Designing a minibinder against a peptidoglycan recognition protein

The surface covered by the binder was a patch of loops and a short stretch of helix, with aromatic side chains beside charged ones. It belonged to a peptidoglycan recognition protein family member from Actinomycetota.

Target sequence: MKNWDKLEADKNLILDKHFTGGRSGCKIDKVILHHNGGNLSGEGCYQVWQTREASAHYQVDVNGGVTQLVWDSDTAWHAGNYQANCTSIGIEHADISTNPWRISDACLDNGAHLTAAVCKHYGLGRPQYGKNVFFHKDFSATECPHPSLVPSVTLTCAAPRNGTTR

Starting minibinder, 71 residues: DLDEEDDRDMAGIFRVLPAVEQGRTPSREDRQRAERKLSRDEAAGEGLEQFTPAQLAALRRVAAQARRELR

The two are predicted to dock like this:
């Protein structure tokens, strides 16, 4: 069972391209939430990002498994925004359906735990949308993640992962 | 799809800015990608806030070079 007191994935499958080494002098100050637009595993993300010039730091799959694909100290290409990429951790979430988009309970729960672990690790405080947790669509012209289809914002921002009650 | 095209053009910017900062010449392809993204953001009147003034100046120089190379 994952220990959320540490910021640690279940497995590492680190890309060799489609990220920038370092943070260009920026500090990590936020998490940006994404959905796959499909049902990808960590290995699936790894394969897609071999040819697609994009990446994220973490993938949470349908069973709640967490894969790290870009080291936190490096800049993943996930937000379509230069400054947002330099200052954030990007977390991808697998979908289990379309029309409407949905993520599994396991993915939602562990995605929220991971977000809280990032916030704790970097001293960002409790997860709070608009302060230290954002959607991809907050930084670029995209529907990712669609708010009506992904309830993760409410759970992430309301649910304490470090033992604090809601 | 439109997300893949934007990812490609943003990848150009992610390669151009570090190269310029380090005194290296970006590739022709990455200059063209950066030019396309910059032109869209300038036409829309948004998205430029993601860059510092120095970064934006560097992107504008690279974009002008890319436009000259396409003639």
């Amino acid at each position: 069972m994952k220990n959320w007191d540490k910021l640690e994935a279940d497995k590492n499958l680190i890309l060799d391209k489609h990220f920038t080494g370092g943070r260009s002098g920026c500090k990590i100050d936020k998490v940006i939430l994404h959905h796959n637009g499909g049902n990808l595993s960590g290995e699936g993300c790894y394969q897609v990002w071999q040819t697609r010039e994009a990446s994220a730091h973490y993938q949470v799959d349908v069973n709640g498994g967490v894969t790290q694909l870009v080291w936190d100290s490096d800049t993943a290409w996930h937000a379509g925004n230069y400054q947002a990429n330099c200052t954030s951790i990007g977390i991808e979430h697998a979908d289990i359906s379309t029309n409407p988009w949905r993520i599994s309970d396991a993915c939602l729960d562990n995605g929220a735990h991971l977000t809280a672990a990032v916030c704790k690790h970097y001293g960002l405080g409790r997860p709070q949308y608009g302060k230290n947790v954002f959607f991809h669509k907050d930084f670029s012209a995209t529907e990712c993640p669609h708010p009506s289809l992904v309830p993760s914002v409410t759970l992430t921002c309301a649910a304490p992962r470090n033992g604090t009650t809601r | 799809d439109l997300d893949e095209e934007d990812d490609r053009d943003m990848a150009g910017i992610f390669r151009v800015l570090p190269a310029v900062e380090q005194g290296r010449t970006p590739s022709r392809e990455d200059r063209q990608r950066a030019e396309r993204k910059l032109s869209r953001d300038e036409a829309a009147g948004e998205g430029l806030e993601q860059f510092t003034p120095a970064q934006l100046a560097a992107l504008r120089r690279v974009a002008a070079q890319a436009r000259r190379e396409l003639r």

The target's Trp77 and Tyr82 supplied the rings, and its Arg52 and Glu53 the charges. Each candidate was compared with the parent sequence, the best design at that point. All structures and effects on binding were computed, not measured.

1. Let's talk about Leu17Lys, which replaced a leucine in the binder's first helix that rested on target Tyr82. It was predicted to hurt binding badly. No reliable complex emerged, perhaps because a charged side chain suited this hydrophobic contact poorly.

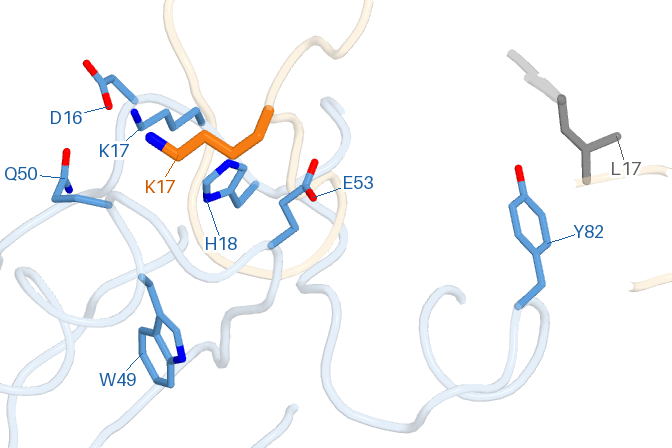
Leu17Lys laid onto the parent's pose near target His18 and Tyr82, with the old side chain gray, the new one orange and target residues blue. Dashes in these pictures mark polar contacts in a single prediction; the text goes by what most predictions agree on, which may be fewer bonds.

2. Asp3Asn neutralized a binder residue that only grazed target Arg52 and Thr142. The predicted outcome was essentially no change in affinity. Asparagine still brushed Arg52, suggesting that the charge mattered little.

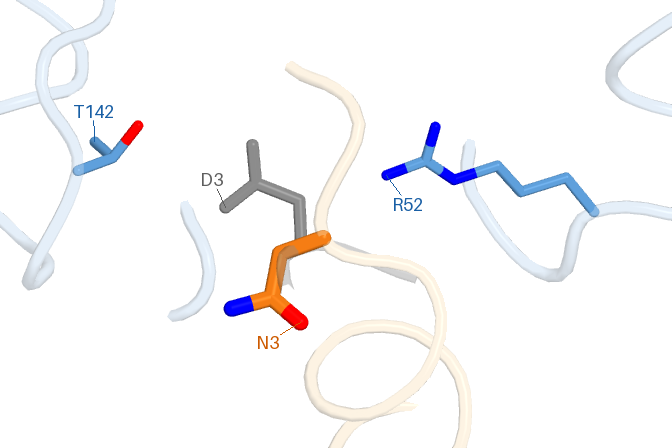
Asp3Asn with target Arg52 and Thr142.

3. Asp3Pro replaced the same aspartate at the fringe of target Arg52 and Thr142. This candidate was expected to show stronger binding, and it became the parent sequence. Proline scarcely reached Arg52, so contacts did not explain the gain; its rigid ring may have steadied the start of the first helix.

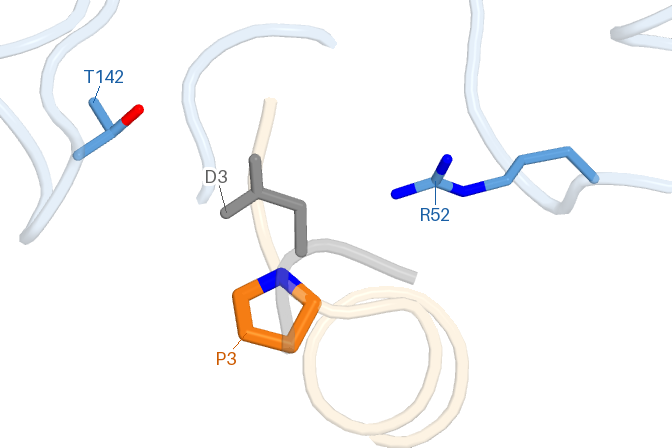
Asp3Pro with target Arg52 and Thr142.

4. Arg15Phe removed a first-helix arginine that formed a salt bridge with target Glu53 and lay against target Trp77. The candidate was a much weaker predicted binder than the parent sequence. It could not be placed with confidence, and a ring apparently could not substitute for the charge pair.

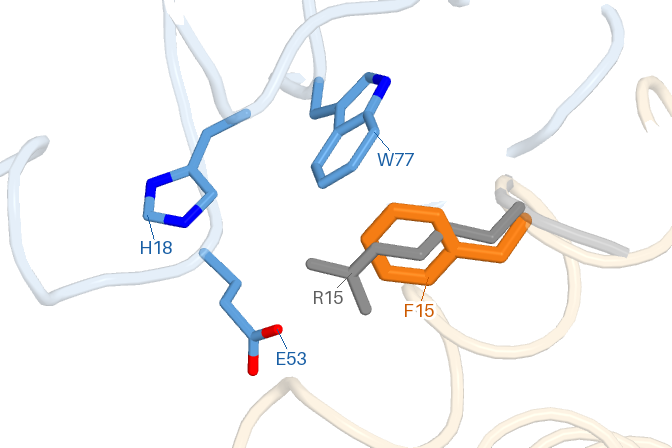
Arg15Phe laid onto the parent's pose near target His18, Glu53 and Trp77.

5. Leu2Val shortened a residue in the binder's opening loop that touched target His136 and Thr142 and made a backbone hydrogen bond to target Arg52. Relative to the parent sequence, it was predicted to bind about the same. Valine kept only the hydrogen bond, so the packing seemed dispensable.

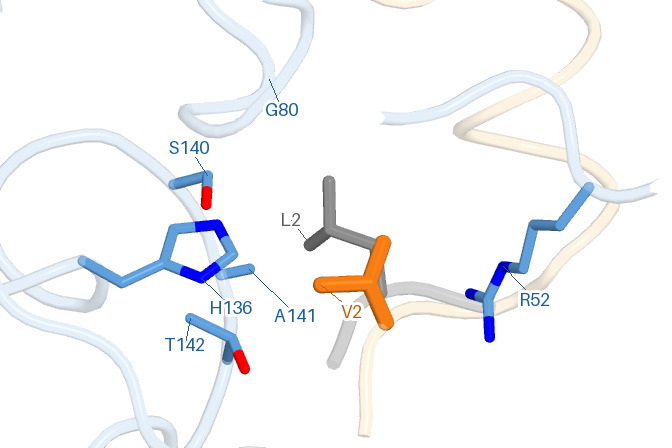
Leu2Val with target Arg52, His136 and Thr142.

6. Ala11Val enlarged a first-helix residue nestled against target Glu53 and Trp77. In the model, it engaged the target less strongly than the parent sequence did. Valine kept both neighbors, but the binder shifted, gaining some packing while losing the Asp7 salt bridge to target Arg52 and backbone hydrogen bonds to target Arg52 and Gln83. The branched side chain probably needed too much room.

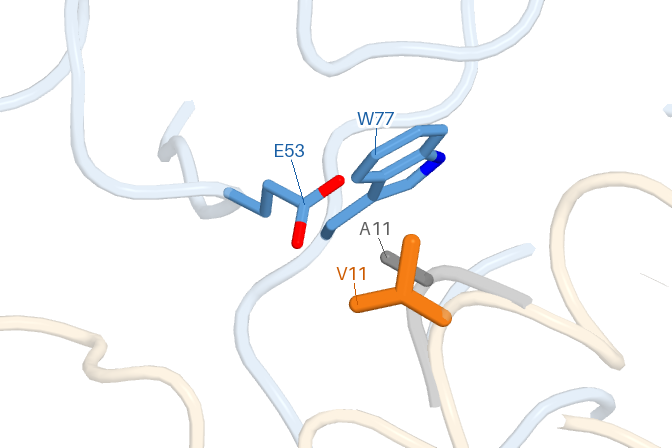
Ala11Val with target Glu53 and Trp77.

7. Consider Phe51Met, in the loop before the binder's third helix, where phenylalanine leaned on target Tyr82. It was predicted to weaken binding greatly. No dependable pose was found; flexible methionine may have been a poor substitute for contact between rings.

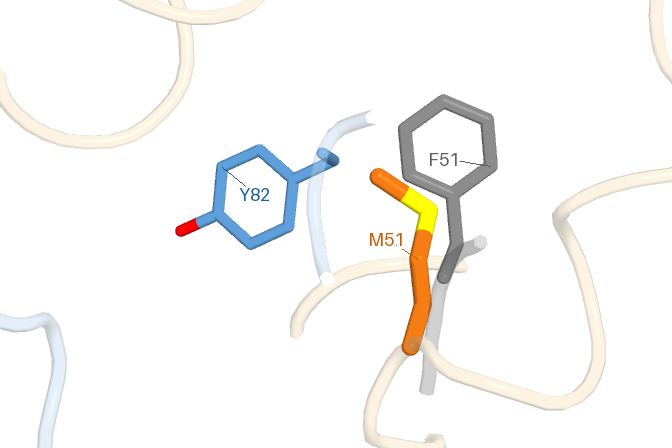
Phe51Met with target Tyr82.

8. Asp7Glu lengthened the first-helix acid that formed a salt bridge with target Arg52. The predicted outcome was a large gain of affinity, and the change was carried forward. Glutamate kept the bridge, although binder Leu2 lost its backbone hydrogen bond to Arg52. No new contact explained the gain, but the extra reach may have improved the bridge's geometry.

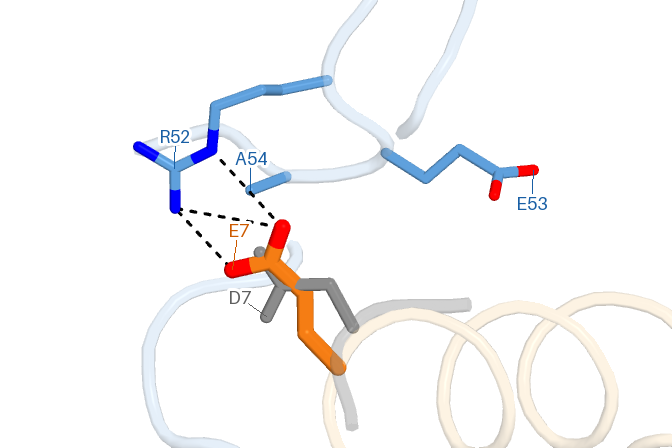
Asp7Glu with target Arg52, Glu53 and Ala54.

9. Leu17Phe put a ring in place of the binder's leucine on target Tyr82. This candidate was expected to show far weaker binding than the parent sequence. Phenylalanine still met Tyr82, but binder Met10 and Gln50 lost their packing against target Gly80 and Tyr82, respectively. Its bulk probably disturbed the surrounding fit.

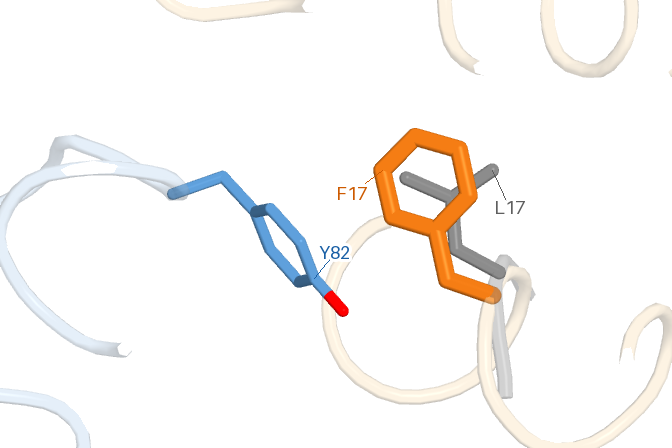
Leu17Phe with target Tyr82.

10. Phe51Val shrank the binder's loop residue that lay against target Tyr82. The candidate was computed to be a much weaker binder. Valine hardly reached target Tyr82 or Gln83. Binder Pro18 gained contact with Tyr82, but binder Gln50 lost its packing and hydrogen bond there, and binder Met10 left target Asn81. The phenyl ring had apparently helped seat the loop.

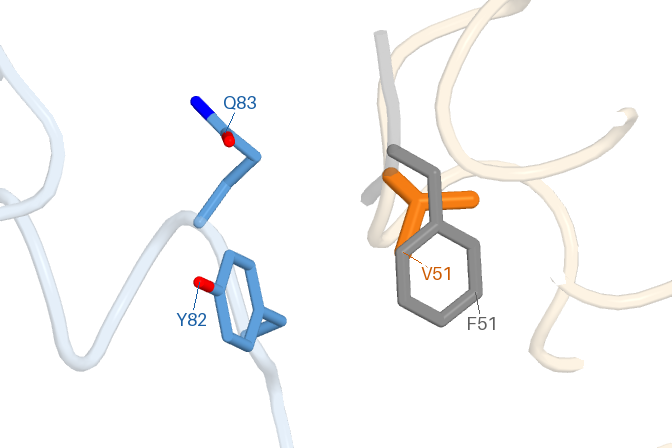
Phe51Val with target Tyr82 and Gln83.

11. Glu7Gln exchanged the binder's acid paired with target Arg52 for an amide of similar size. Relative to the parent sequence, it was predicted to bind far worse. Glutamine touched Arg52 and hydrogen-bonded to it without forming a salt bridge, which pointed to the importance of the charge.

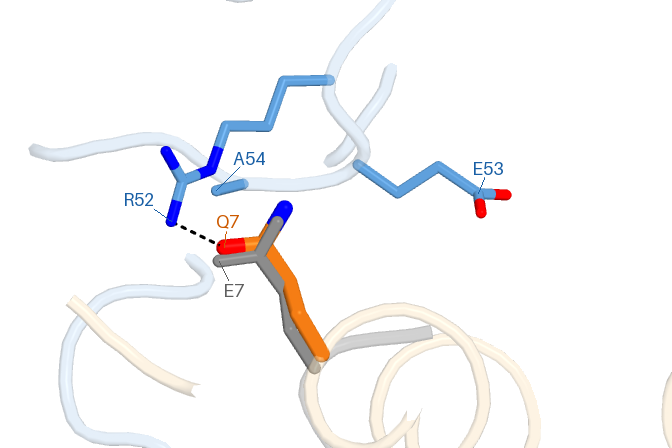
Glu7Gln with target Arg52, Glu53 and Ala54.

12. Arg33Phe replaced an arginine in the binder's second helix that formed a salt bridge with target Glu53. As modelled, it engaged the target much less strongly than the parent sequence did. Phenylalanine found no lasting partner, binder Gln50 lost its backbone hydrogen bond with target Gln83, and binder Gln55 left target Tyr82. The bridge may have braced these other contacts.

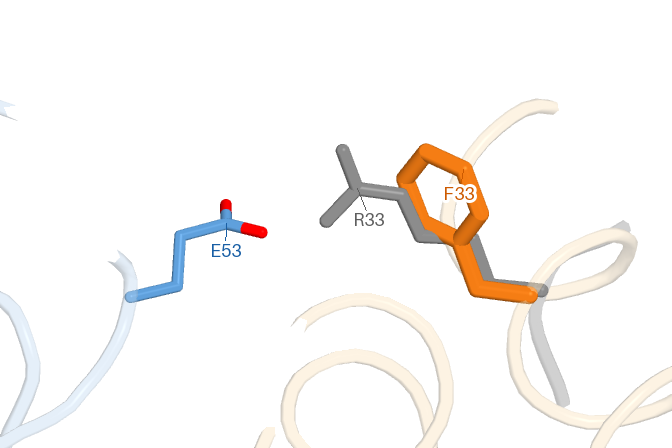
Arg33Phe with target Glu53.

13. Let's turn to Phe14Tyr, which added a hydroxyl to the first-helix ring lying against target Trp77 and Tyr82. It was predicted to help binding and joined the parent sequence. Tyrosine kept both contacts and hydrogen-bonded to target Asn85, the likely source of the gain. Binder Glu7 and Ile13 also settled against target Arg52 and Tyr82, respectively.

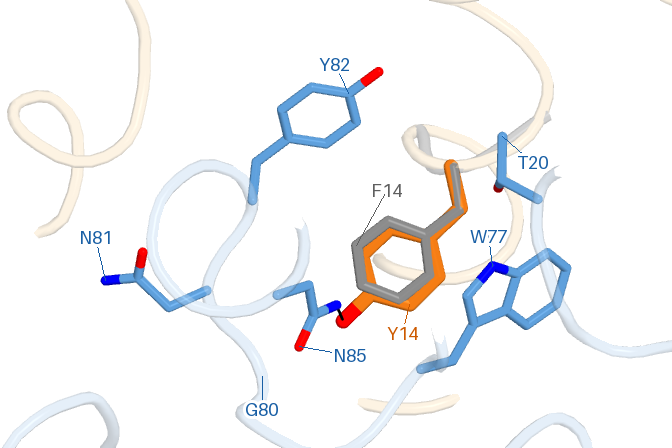
Phe14Tyr with target Trp77, Tyr82 and Asn85.

14. Glu7Trp placed a large ring where the binder's glutamate lay along target Arg52 and paired with its charge. The predicted outcome was a loss of affinity. Tryptophan hydrogen-bonded to the backbone of target Glu53 and spread over target Ala54, His78, Ala79, Gly80 and His136. These contacts seemed to repay only part of the lost salt bridge.

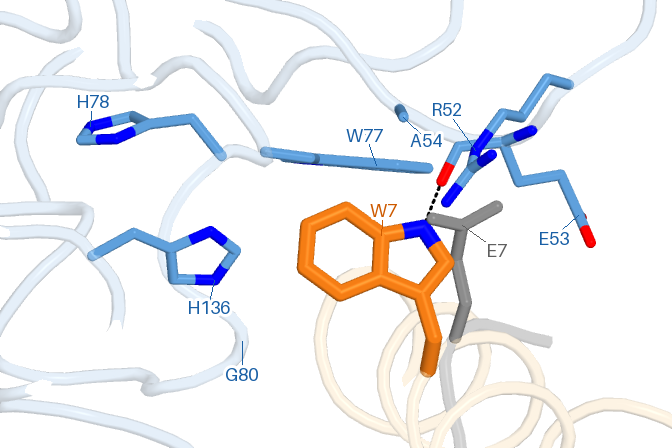
Glu7Trp with target Arg52, Glu53, Ala54, His78, Gly80 and His136.

15. Leu17Thr made the binder's contact with target Tyr82 smaller and more polar. This candidate was expected to show weaker binding than the parent sequence. Threonine still touched Tyr82, and binder Asp1 and Tyr14 gained contacts, but binder Ile13 and Glu7 lost their packing on target Tyr82 and Arg52. Leucine's size and hydrophobicity together probably fitted best.

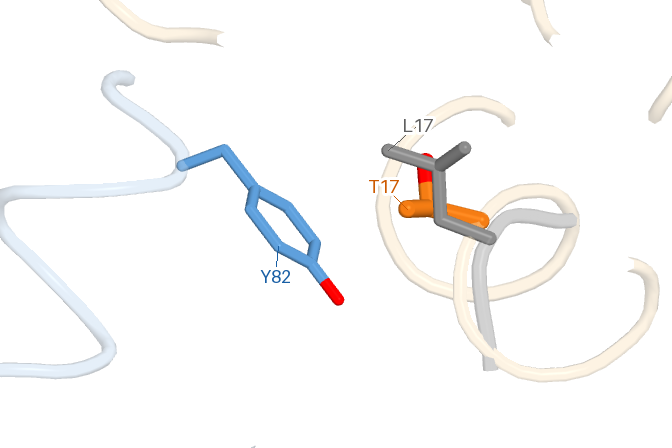
Leu17Thr with target Tyr82.

16. Pro18Trp replaced a first-helix proline that sat against target Thr20. The candidate was a weaker predicted binder than the parent sequence. Tryptophan reached target Gly21 as well as Thr20, but binder Ile13 came off target Tyr82, perhaps displaced by the added bulk.

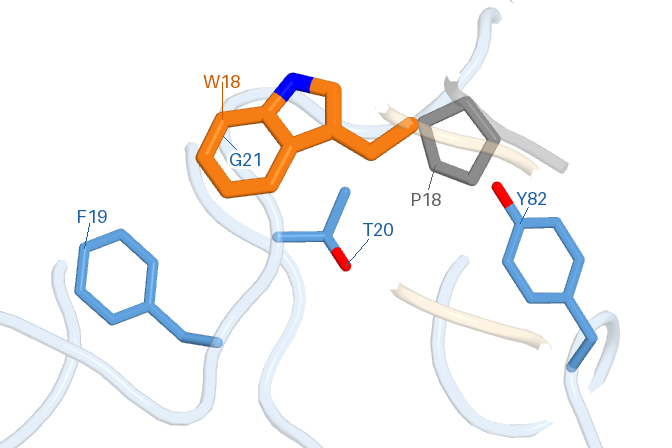
Pro18Trp with target Thr20, Gly21 and Tyr82.

17. Tyr14Gln replaced the binder's tyrosine that contacted target Trp77 and Tyr82 and hydrogen-bonded to target Asn85. Relative to the parent sequence, it was predicted to bind about equally, and tyrosine stayed. Glutamine preserved all those interactions, suggesting that a ring was optional if the side chain could both pack and hydrogen-bond.

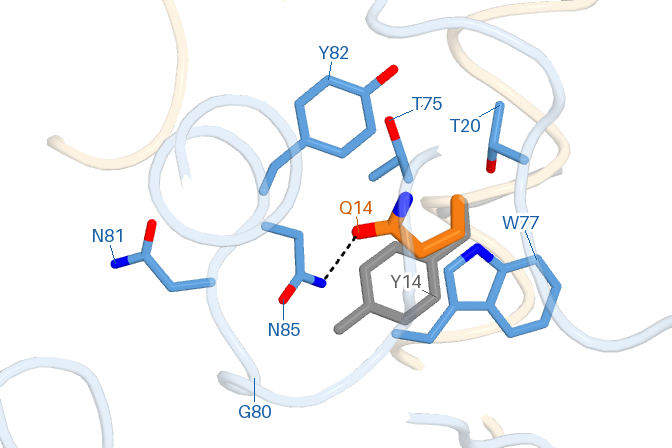
Tyr14Gln with target Trp77, Tyr82 and Asn85.

18. Arg15Asp reversed the charge of the binder residue that paired with target Glu53 and rested on target Trp77. In the model, it engaged the target far less strongly than the parent sequence did. Aspartate merely grazed Trp77, and the binder shifted, losing packing at Glu7 and Ile13. Repulsion from Glu53 probably compounded the loss of the bridge.

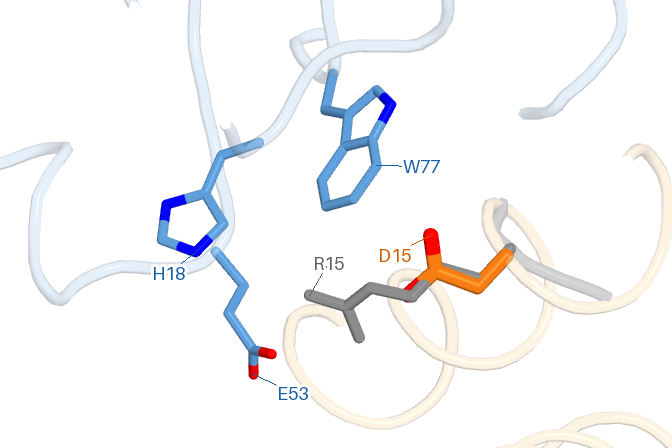
Arg15Asp with target His18, Glu53 and Trp77.

The best design overall was Asp3Pro + Asp7Glu + Phe14Tyr, predicted to bind far better than the start, with a confidently modelled interface.

Final sequence: DLPEEDERDMAGIYRVLPAVEQGRTPSREDRQRAERKLSRDEAAGEGLEQFTPAQLAALRRVAAQARRELR

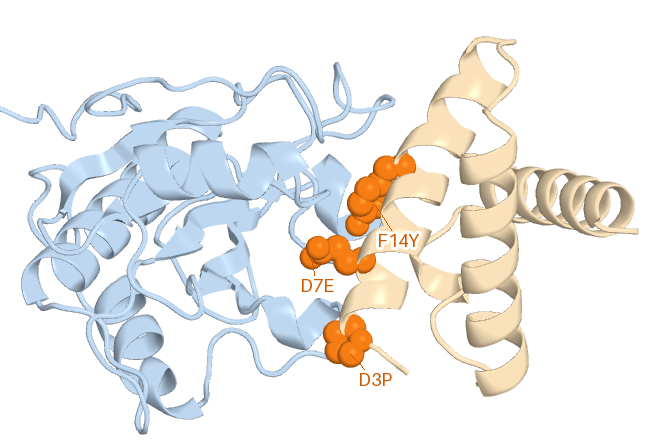
The final complex, with the target pale blue, the binder pale orange and the side chains of Asp3Pro + Asp7Glu + Phe14Tyr as orange spheres.

The predictions favored a binder that matched the target's charges, with glutamate at position 7 for target Arg52 and arginines at 15 and 33 for target Glu53. Around target Tyr82, they favored leucine at binder position 17 and phenylalanine at 51. Binder position 14 did best with tyrosine or glutamine, which packed against the target's rings while hydrogen-bonding to its Asn85. Proline was preferred at binder position 3, and position 2 tolerated valine. The changes to avoid, by these predictions, were removing the salt-bridging charges, adding bulk at binder positions 11, 17 or 18, making 17 polar, and giving up the ring at 51.